# Antibody Fv designs against a bacterial iron-only hydrogenase system regulator

The surface covered by the Fv lay along two helical stretches of the target, a bacterial iron-only hydrogenase system regulator. One was polar and rich in glutamate. The other ran from an acidic pair through several small residues to a lysine and a methionine. All structures and effects here were computed, not measured, with each outcome resting on how a predicted interface scored.

Target sequence: MDLRIAIVGIIVEDIKVSDKVNEVLHEYSQYIEGRMGLPKVDENVNVISIVMKAPQDEISAMTGKIGMIENVNCKAVYSRA

Starting Fv: VH: EVQLQESGPSLVKPSQTLSLTCSVTGDSVTRGLWSWIRKFPGNKLEYMGYISFDGYKYYHPSLKSRISITRDTSKNQYYLQLNSVTTEDTATYYCASLRRGVWGAGTTVTVSS VL: DIVLTQSPATLSVTPGDSVSLSCRASQSVSYLLHWYQQKSHESPRLLIKYASSLMSGIPSRFSGSGSGTDFTLSINSVETEDFGMYFCQQDVEKPWTFGGGTKLEIK

HC and LC mark the binder's heavy and light chains, and residues without either prefix belong to the target. Numbering is sequential along each chain. At the start, the first two HC loops faced H26, S29 and Q30, while HC R99 bridged E27 and E58. The LC covered the stretch from D57 to M68 and reached E23 and E27 with its third loop. Each design was made from the template, meaning the best design so far, and compared with it.

1. The first design combined HC G32→S, HC S52→R, HC F53→M and LC D91→G. HC G32 had made a backbone hydrogen bond to Q30, HC S52 had grazed H26, and HC F53 had rested on S29 and Q30. LC D91 had held K65 by a salt bridge and a backbone hydrogen bond. The design scored far below the template and had no reliable pose. Losing the charge partner of K65 may have contributed.

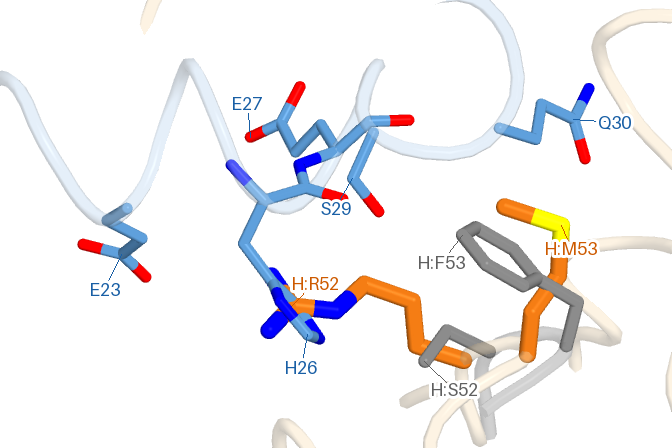
HC F53→M and HC S52→R near target E23, H26, E27, S29 and Q30, with old side chains gray, new ones orange and target residues blue. Here and below, any dashes link polar atoms that lie close in one sampled model; a bond that most other predictions lack is treated as absent in the text.

2. HC G32→I and HC Y56→E came with LC S28→L and LC Y31→I. HC G32 had bonded to Q30, HC Y56 had lain against H26, LC S28 had brushed M68, and LC Y31 had hydrogen-bonded to the backbone of S60 and A61. The modelled interaction got weaker. The binder's placement was uncertain, but removing two contacting tyrosines and adding an acid near an acidic helix were plausible costs.

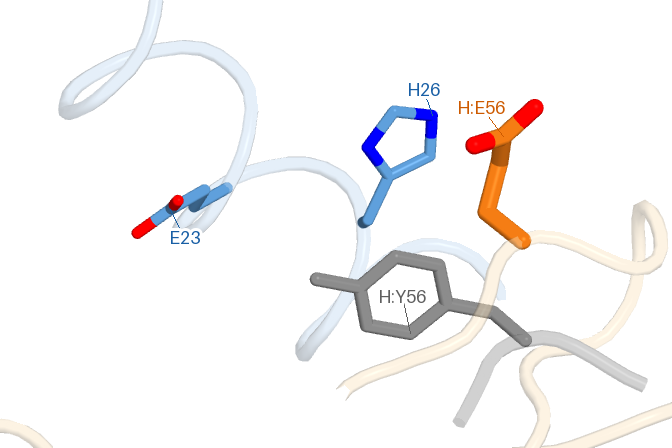
HC Y56→E beside target E23 and H26.

3. This design carried HC S52→L, HC F53→V, HC Y56→W and LC K49→Y. The three HC residues had lined H26, S29 and Q30, while LC K49, in the framework, had formed salt bridges with D57 and E58. It scored below the template, with no dependable pose. Tyrosine could not supply the lysine's charge, which may explain part of the loss.

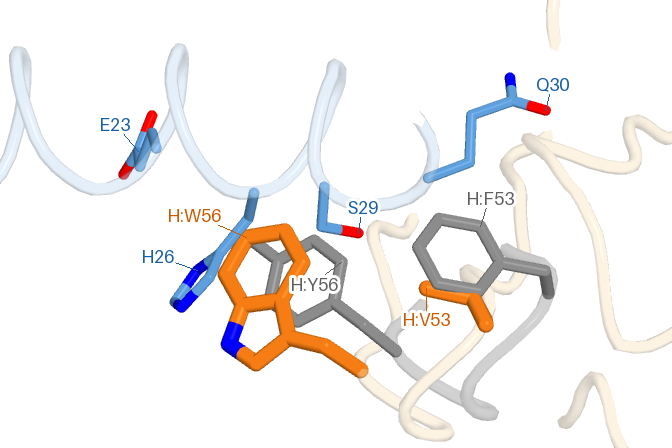
HC Y56→W and HC F53→V with target E23, H26, S29 and Q30.

4. The changes were HC R31→V, HC S52→R, LC Y31→D and LC Y50→R. The two HC residues had only skimmed Q30 and H26, respectively. LC Y31 had bonded to the target backbone, and LC Y50 had covered D57 and A61 while hydrogen-bonding to E58. A much weaker modelled interaction followed, and no new contacts could be trusted. The aspartate may have been poorly suited to the neighbourhood of D57 and E58, and both aromatic rings were gone.

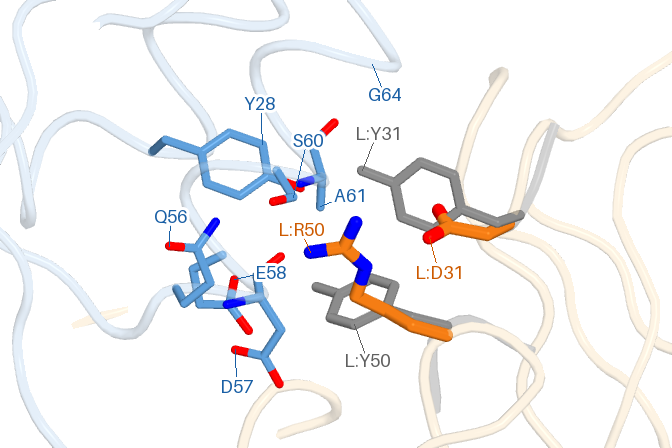
LC Y50→R and LC Y31→D near target D57, E58, S60 and A61.

5. LC L32→M was paired with LC S52→T. LC L32, in CDR-L1, had sat against A61 and K65, whereas LC S52 had no lasting contact. The design scored far above the template and replaced it, carrying both changes forward. LC M32 reached G64 as well as A61 and K65, and HC D54 gained hydrogen bonds and packing with S29. Alanine and glycine leave room on a helix surface, which the longer methionine probably filled better. LC T52 still made no steady contact, although neither change was tested alone.

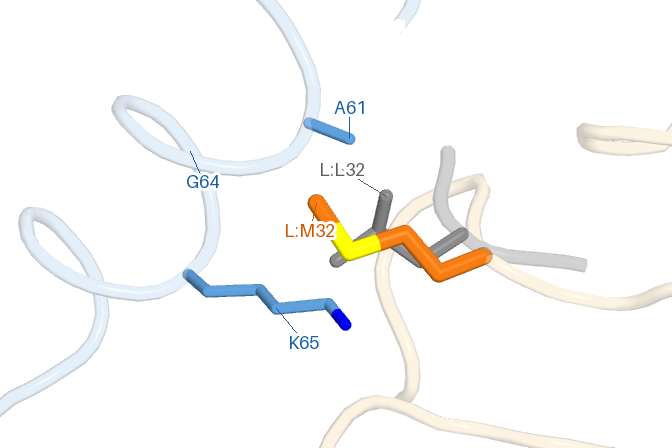
LC L32→M against target A61, G64 and K65.

6. HC G32→S and HC L33→P were joined by LC D91→Q and LC V92→Q. HC G32 had bonded to Q30, HC L33 had lightly touched E27 and Q30, LC D91 had paired with K65, and LC V92 had leaned on M68. The modelled interaction became far weaker, leaving no credible pose. As in design 1, the charge facing K65 was removed, but both designs also shared HC G32→S, and here proline may have distorted CDR-H1.

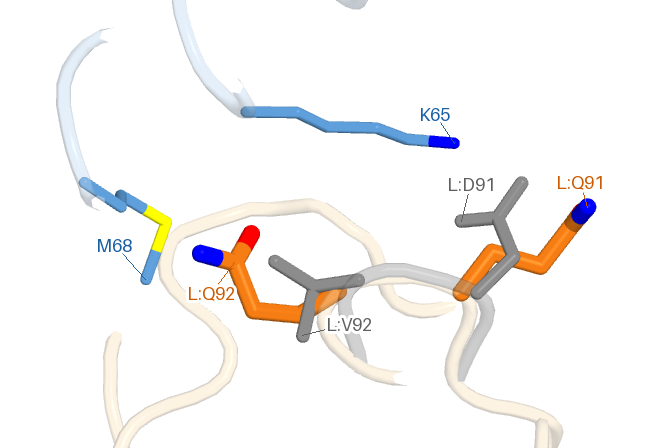
LC D91→Q and LC V92→Q beside target K65 and M68.

7. The next pair was HC Y56→K and LC K49→R. In this template HC Y56 had contacted E23 and H26, with a hydrogen bond to E23, and LC K49 had formed a salt bridge with D57. The result scored below the template. LC R49 bridged both D57 and E58, but HC K56 hardly reached H26, and nearby HC residues gained some contacts and lost others. The loss of the tyrosine seemed to outweigh any benefit from the extra salt bridge.

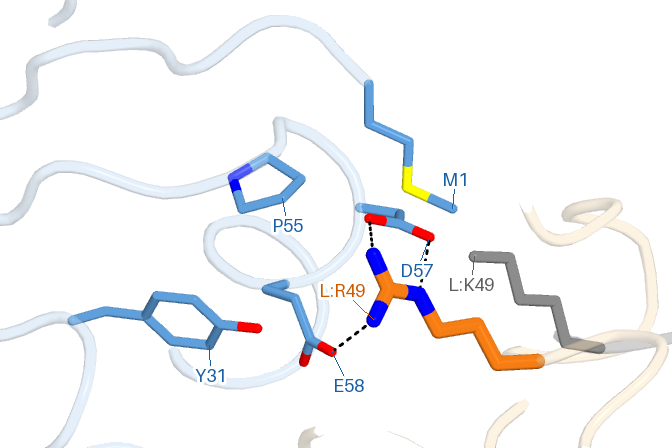
LC K49→R among target M1, Y31, P55, D57 and E58.

8. HC L33→R accompanied HC R99→N. HC L33 had been at the fringe of E27 and Q30. HC R99, in CDR-H3, had formed salt bridges with E27 and E58 and lain on Y28, close to the like charge of K65. This design fell far below the template and could not be placed reliably. Asparagine presumably could not span the two acids, and an arginine in another loop apparently did not compensate.

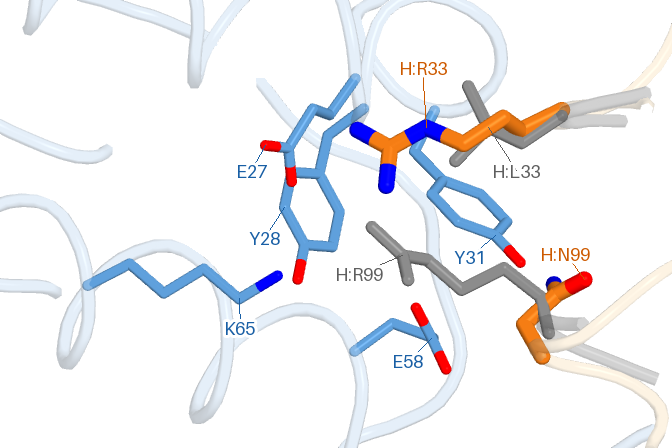
HC R99→N and HC L33→R with target E27, Y28, Y31, E58 and K65.

9. HC R31→G and HC Y56→H altered one residue that had grazed Q30 and another that had engaged E23 and H26. The design scored about level with the template, which was kept. HC G31 still grazed Q30 and HC H56 rested on H26, but the contacts from that position to E23 disappeared, as did the HC G32 bond to Q30. A ring against H26 may have mattered more than those hydrogen bonds.

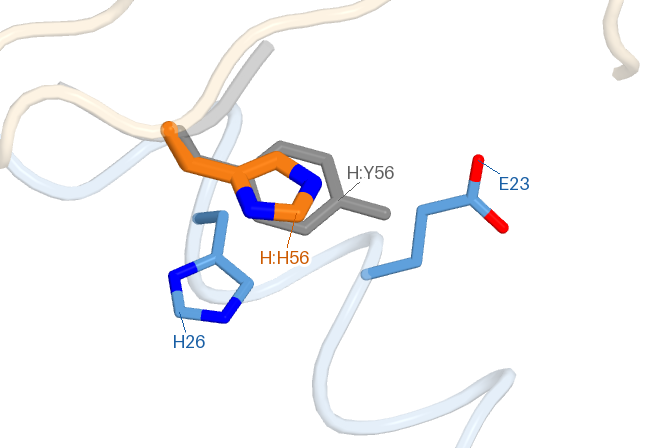
HC Y56→H next to target E23 and H26.

10. HC S52→A, HC F53→K and HC K57→I were combined with LC M32→F. HC S52 had hydrogen-bonded to the backbone of H26, HC F53 had covered S29 and Q30, and HC K57 had no steady partner. LC M32 had lain across A61, G64 and K65. The modelled interaction got stronger, and all four changes entered the template. LC F32 extended that packing to M68, while HC K53 kept both neighbours and added a backbone hydrogen bond to S29. HC A52 only brushed H26 and S29. Elsewhere, HC G32 lost its bond to Q30, LC K94 lost its salt bridge to E27, and LC D91 came near that acid. Broader hydrophobic coverage and the new bond plausibly offset these costs, though no single change could be credited.

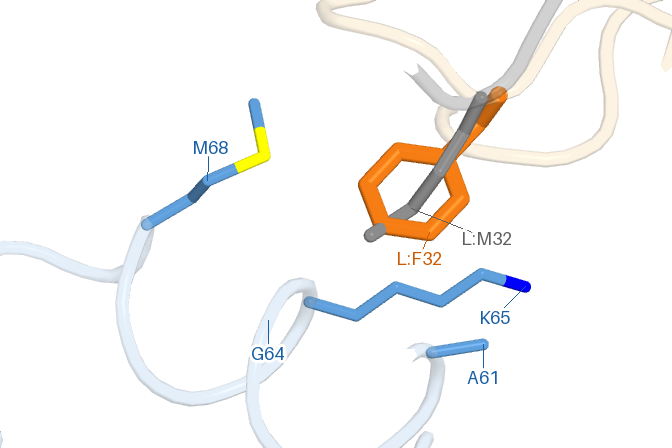
LC M32→F against target A61, G64, K65 and M68.

11. This design introduced HC L33→Q, HC Y56→T, LC K94→N and LC W96→Y. HC L33 and LC W96 had both pressed on E27, HC Y56 had engaged E23 and H26, and LC K94 had formed a salt bridge with E23. It scored far below the template, without a trustworthy pose. Shortening both main partners of E23 while changing the packing around E27 probably loosened the hold on that helix.

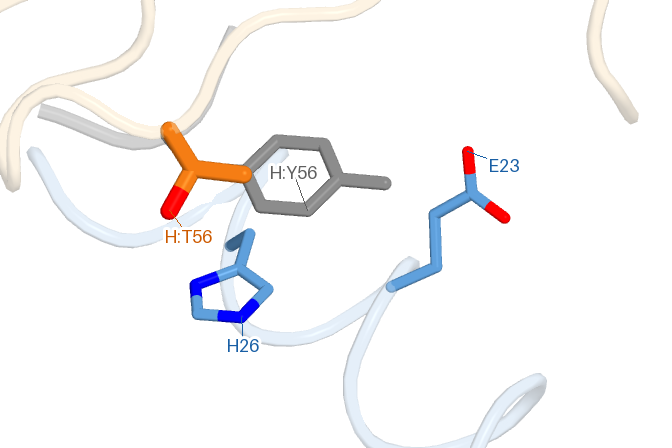
HC Y56→T near target E23 and H26.

12. HC Y56→K and LC K49→R, the pair from design 7, were applied to the newer template. Again the tyrosine had contacted E23 and H26, and the lysine had paired with D57. The modelled interaction got much weaker. Neither new residue kept a steady contact, and HC D54 lost its hydrogen bonds to S29. The arginine's earlier salt bridges therefore appeared to depend on the surrounding sequence.

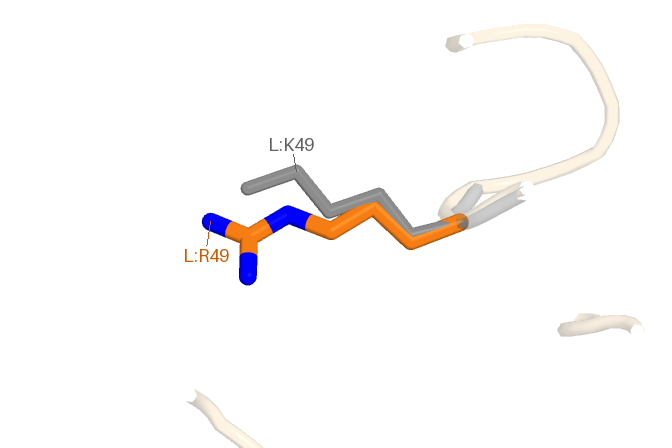
A close view of LC K49→R.

13. HC Y58→D and HC R99→K went in with LC F32→R and LC K94→R. HC Y58 had skimmed E23, and HC R99 by now had only glancing contact with Q30, Y31 and E58. LC F32 had covered the patch from A61 to M68, and LC K94 had paired with E23. The design landed far below the template, and its pose was unresolved. One likely penalty was a positive charge on a largely nonpolar patch beside K65.

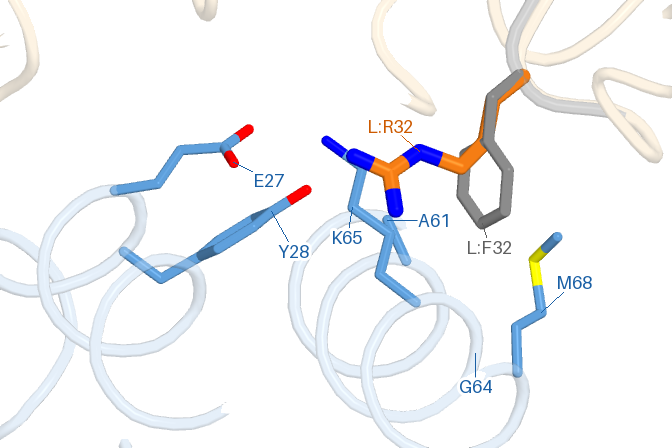
LC F32→R with target E27, Y28, A61, G64, K65 and M68.

14. HC A52→T and LC F32→V replaced an alanine that had brushed H26 and S29 and the ring spanning A61, G64, K65 and M68. The predicted interaction weakened. HC T52 settled against H26 and LC K94 regained E27, but LC V32 reached only K65. Valine was probably too short to cover the patch.

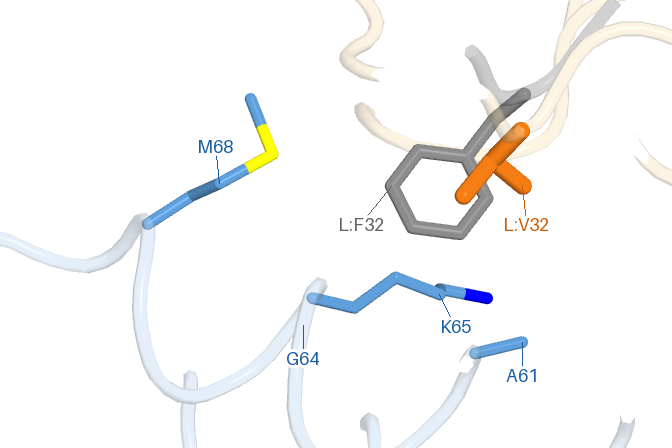
LC F32→V beside target A61, G64, K65 and M68.

15. HC Y50→L was combined with LC Y31→F, LC F32→I and LC Y50→R. HC Y50 had grazed E23 and E27, LC Y31 had bonded to the S60 backbone, LC F32 had covered its patch, and LC Y50 had engaged D57, E58 and A61. The design scored far below the template. The binder shifted, with LC F31 on R80, LC I32 on Q56 and Y78, and LC R50 paired with D2 while lying against the like-charged R4. Changing three neighbouring aromatics probably removed the support for the original pose.

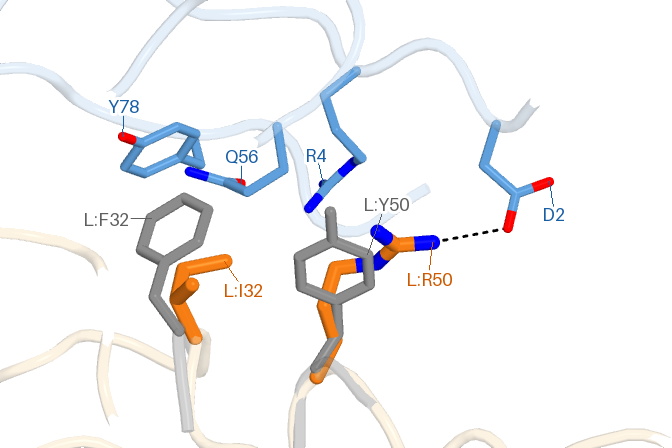
LC Y50→R and LC F32→I with target D2, R4, Q56 and Y78.

Design 10 was the best overall, scoring far above the start with a confidently predicted interface. It carried HC S52→A, HC F53→K, HC K57→I, LC L32→F (by way of methionine) and LC S52→T.

Final Fv: VH: EVQLQESGPSLVKPSQTLSLTCSVTGDSVTRGLWSWIRKFPGNKLEYMGYIAKDGYIYYHPSLKSRISITRDTSKNQYYLQLNSVTTEDTATYYCASLRRGVWGAGTTVTVSS VL: DIVLTQSPATLSVTPGDSVSLSCRASQSVSYFLHWYQQKSHESPRLLIKYATSLMSGIPSRFSGSGSGTDFTLSINSVETEDFGMYFCQQDVEKPWTFGGGTKLEIK

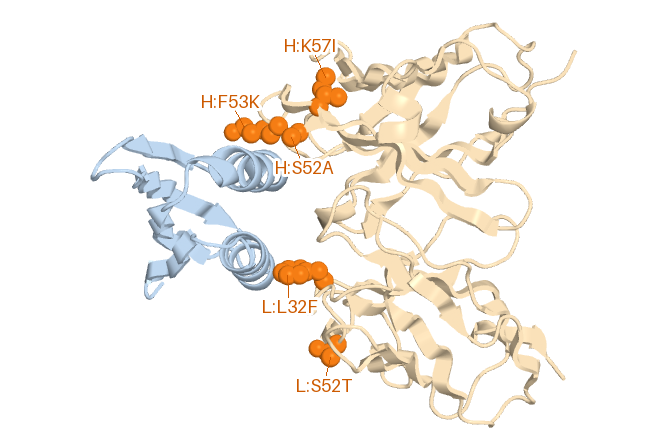
The whole final complex, with the target pale blue, the binder pale orange and side chains that differ from the start as orange spheres.

The predictions favored a large hydrophobic side chain at LC 32, lying over A61, G64, K65 and M68. Both improvements included a change there that widened its contact, whereas designs with valine, isoleucine or arginine scored lower. Around it, the favored designs kept LC Y31 at the S60 backbone, LC Y50 at D57 and E58, and LC V92 on M68. They also kept complementary charges, with LC D91 facing K65, LC K49 facing D57 and LC K94 facing E23.

On the polar helix, the predictions favored a ring at HC 56 against H26, either tyrosine or, in one design, histidine. The best interface also had hydrogen bonds from HC D54 and the HC K53 backbone to S29, with HC L33 and LC W96 against E27. They disfavored designs that removed the acid facing K65, replaced HC R99 or stripped several contacting aromatics at once. Because every design changed at least two residues, these preferences for individual positions remained inferences.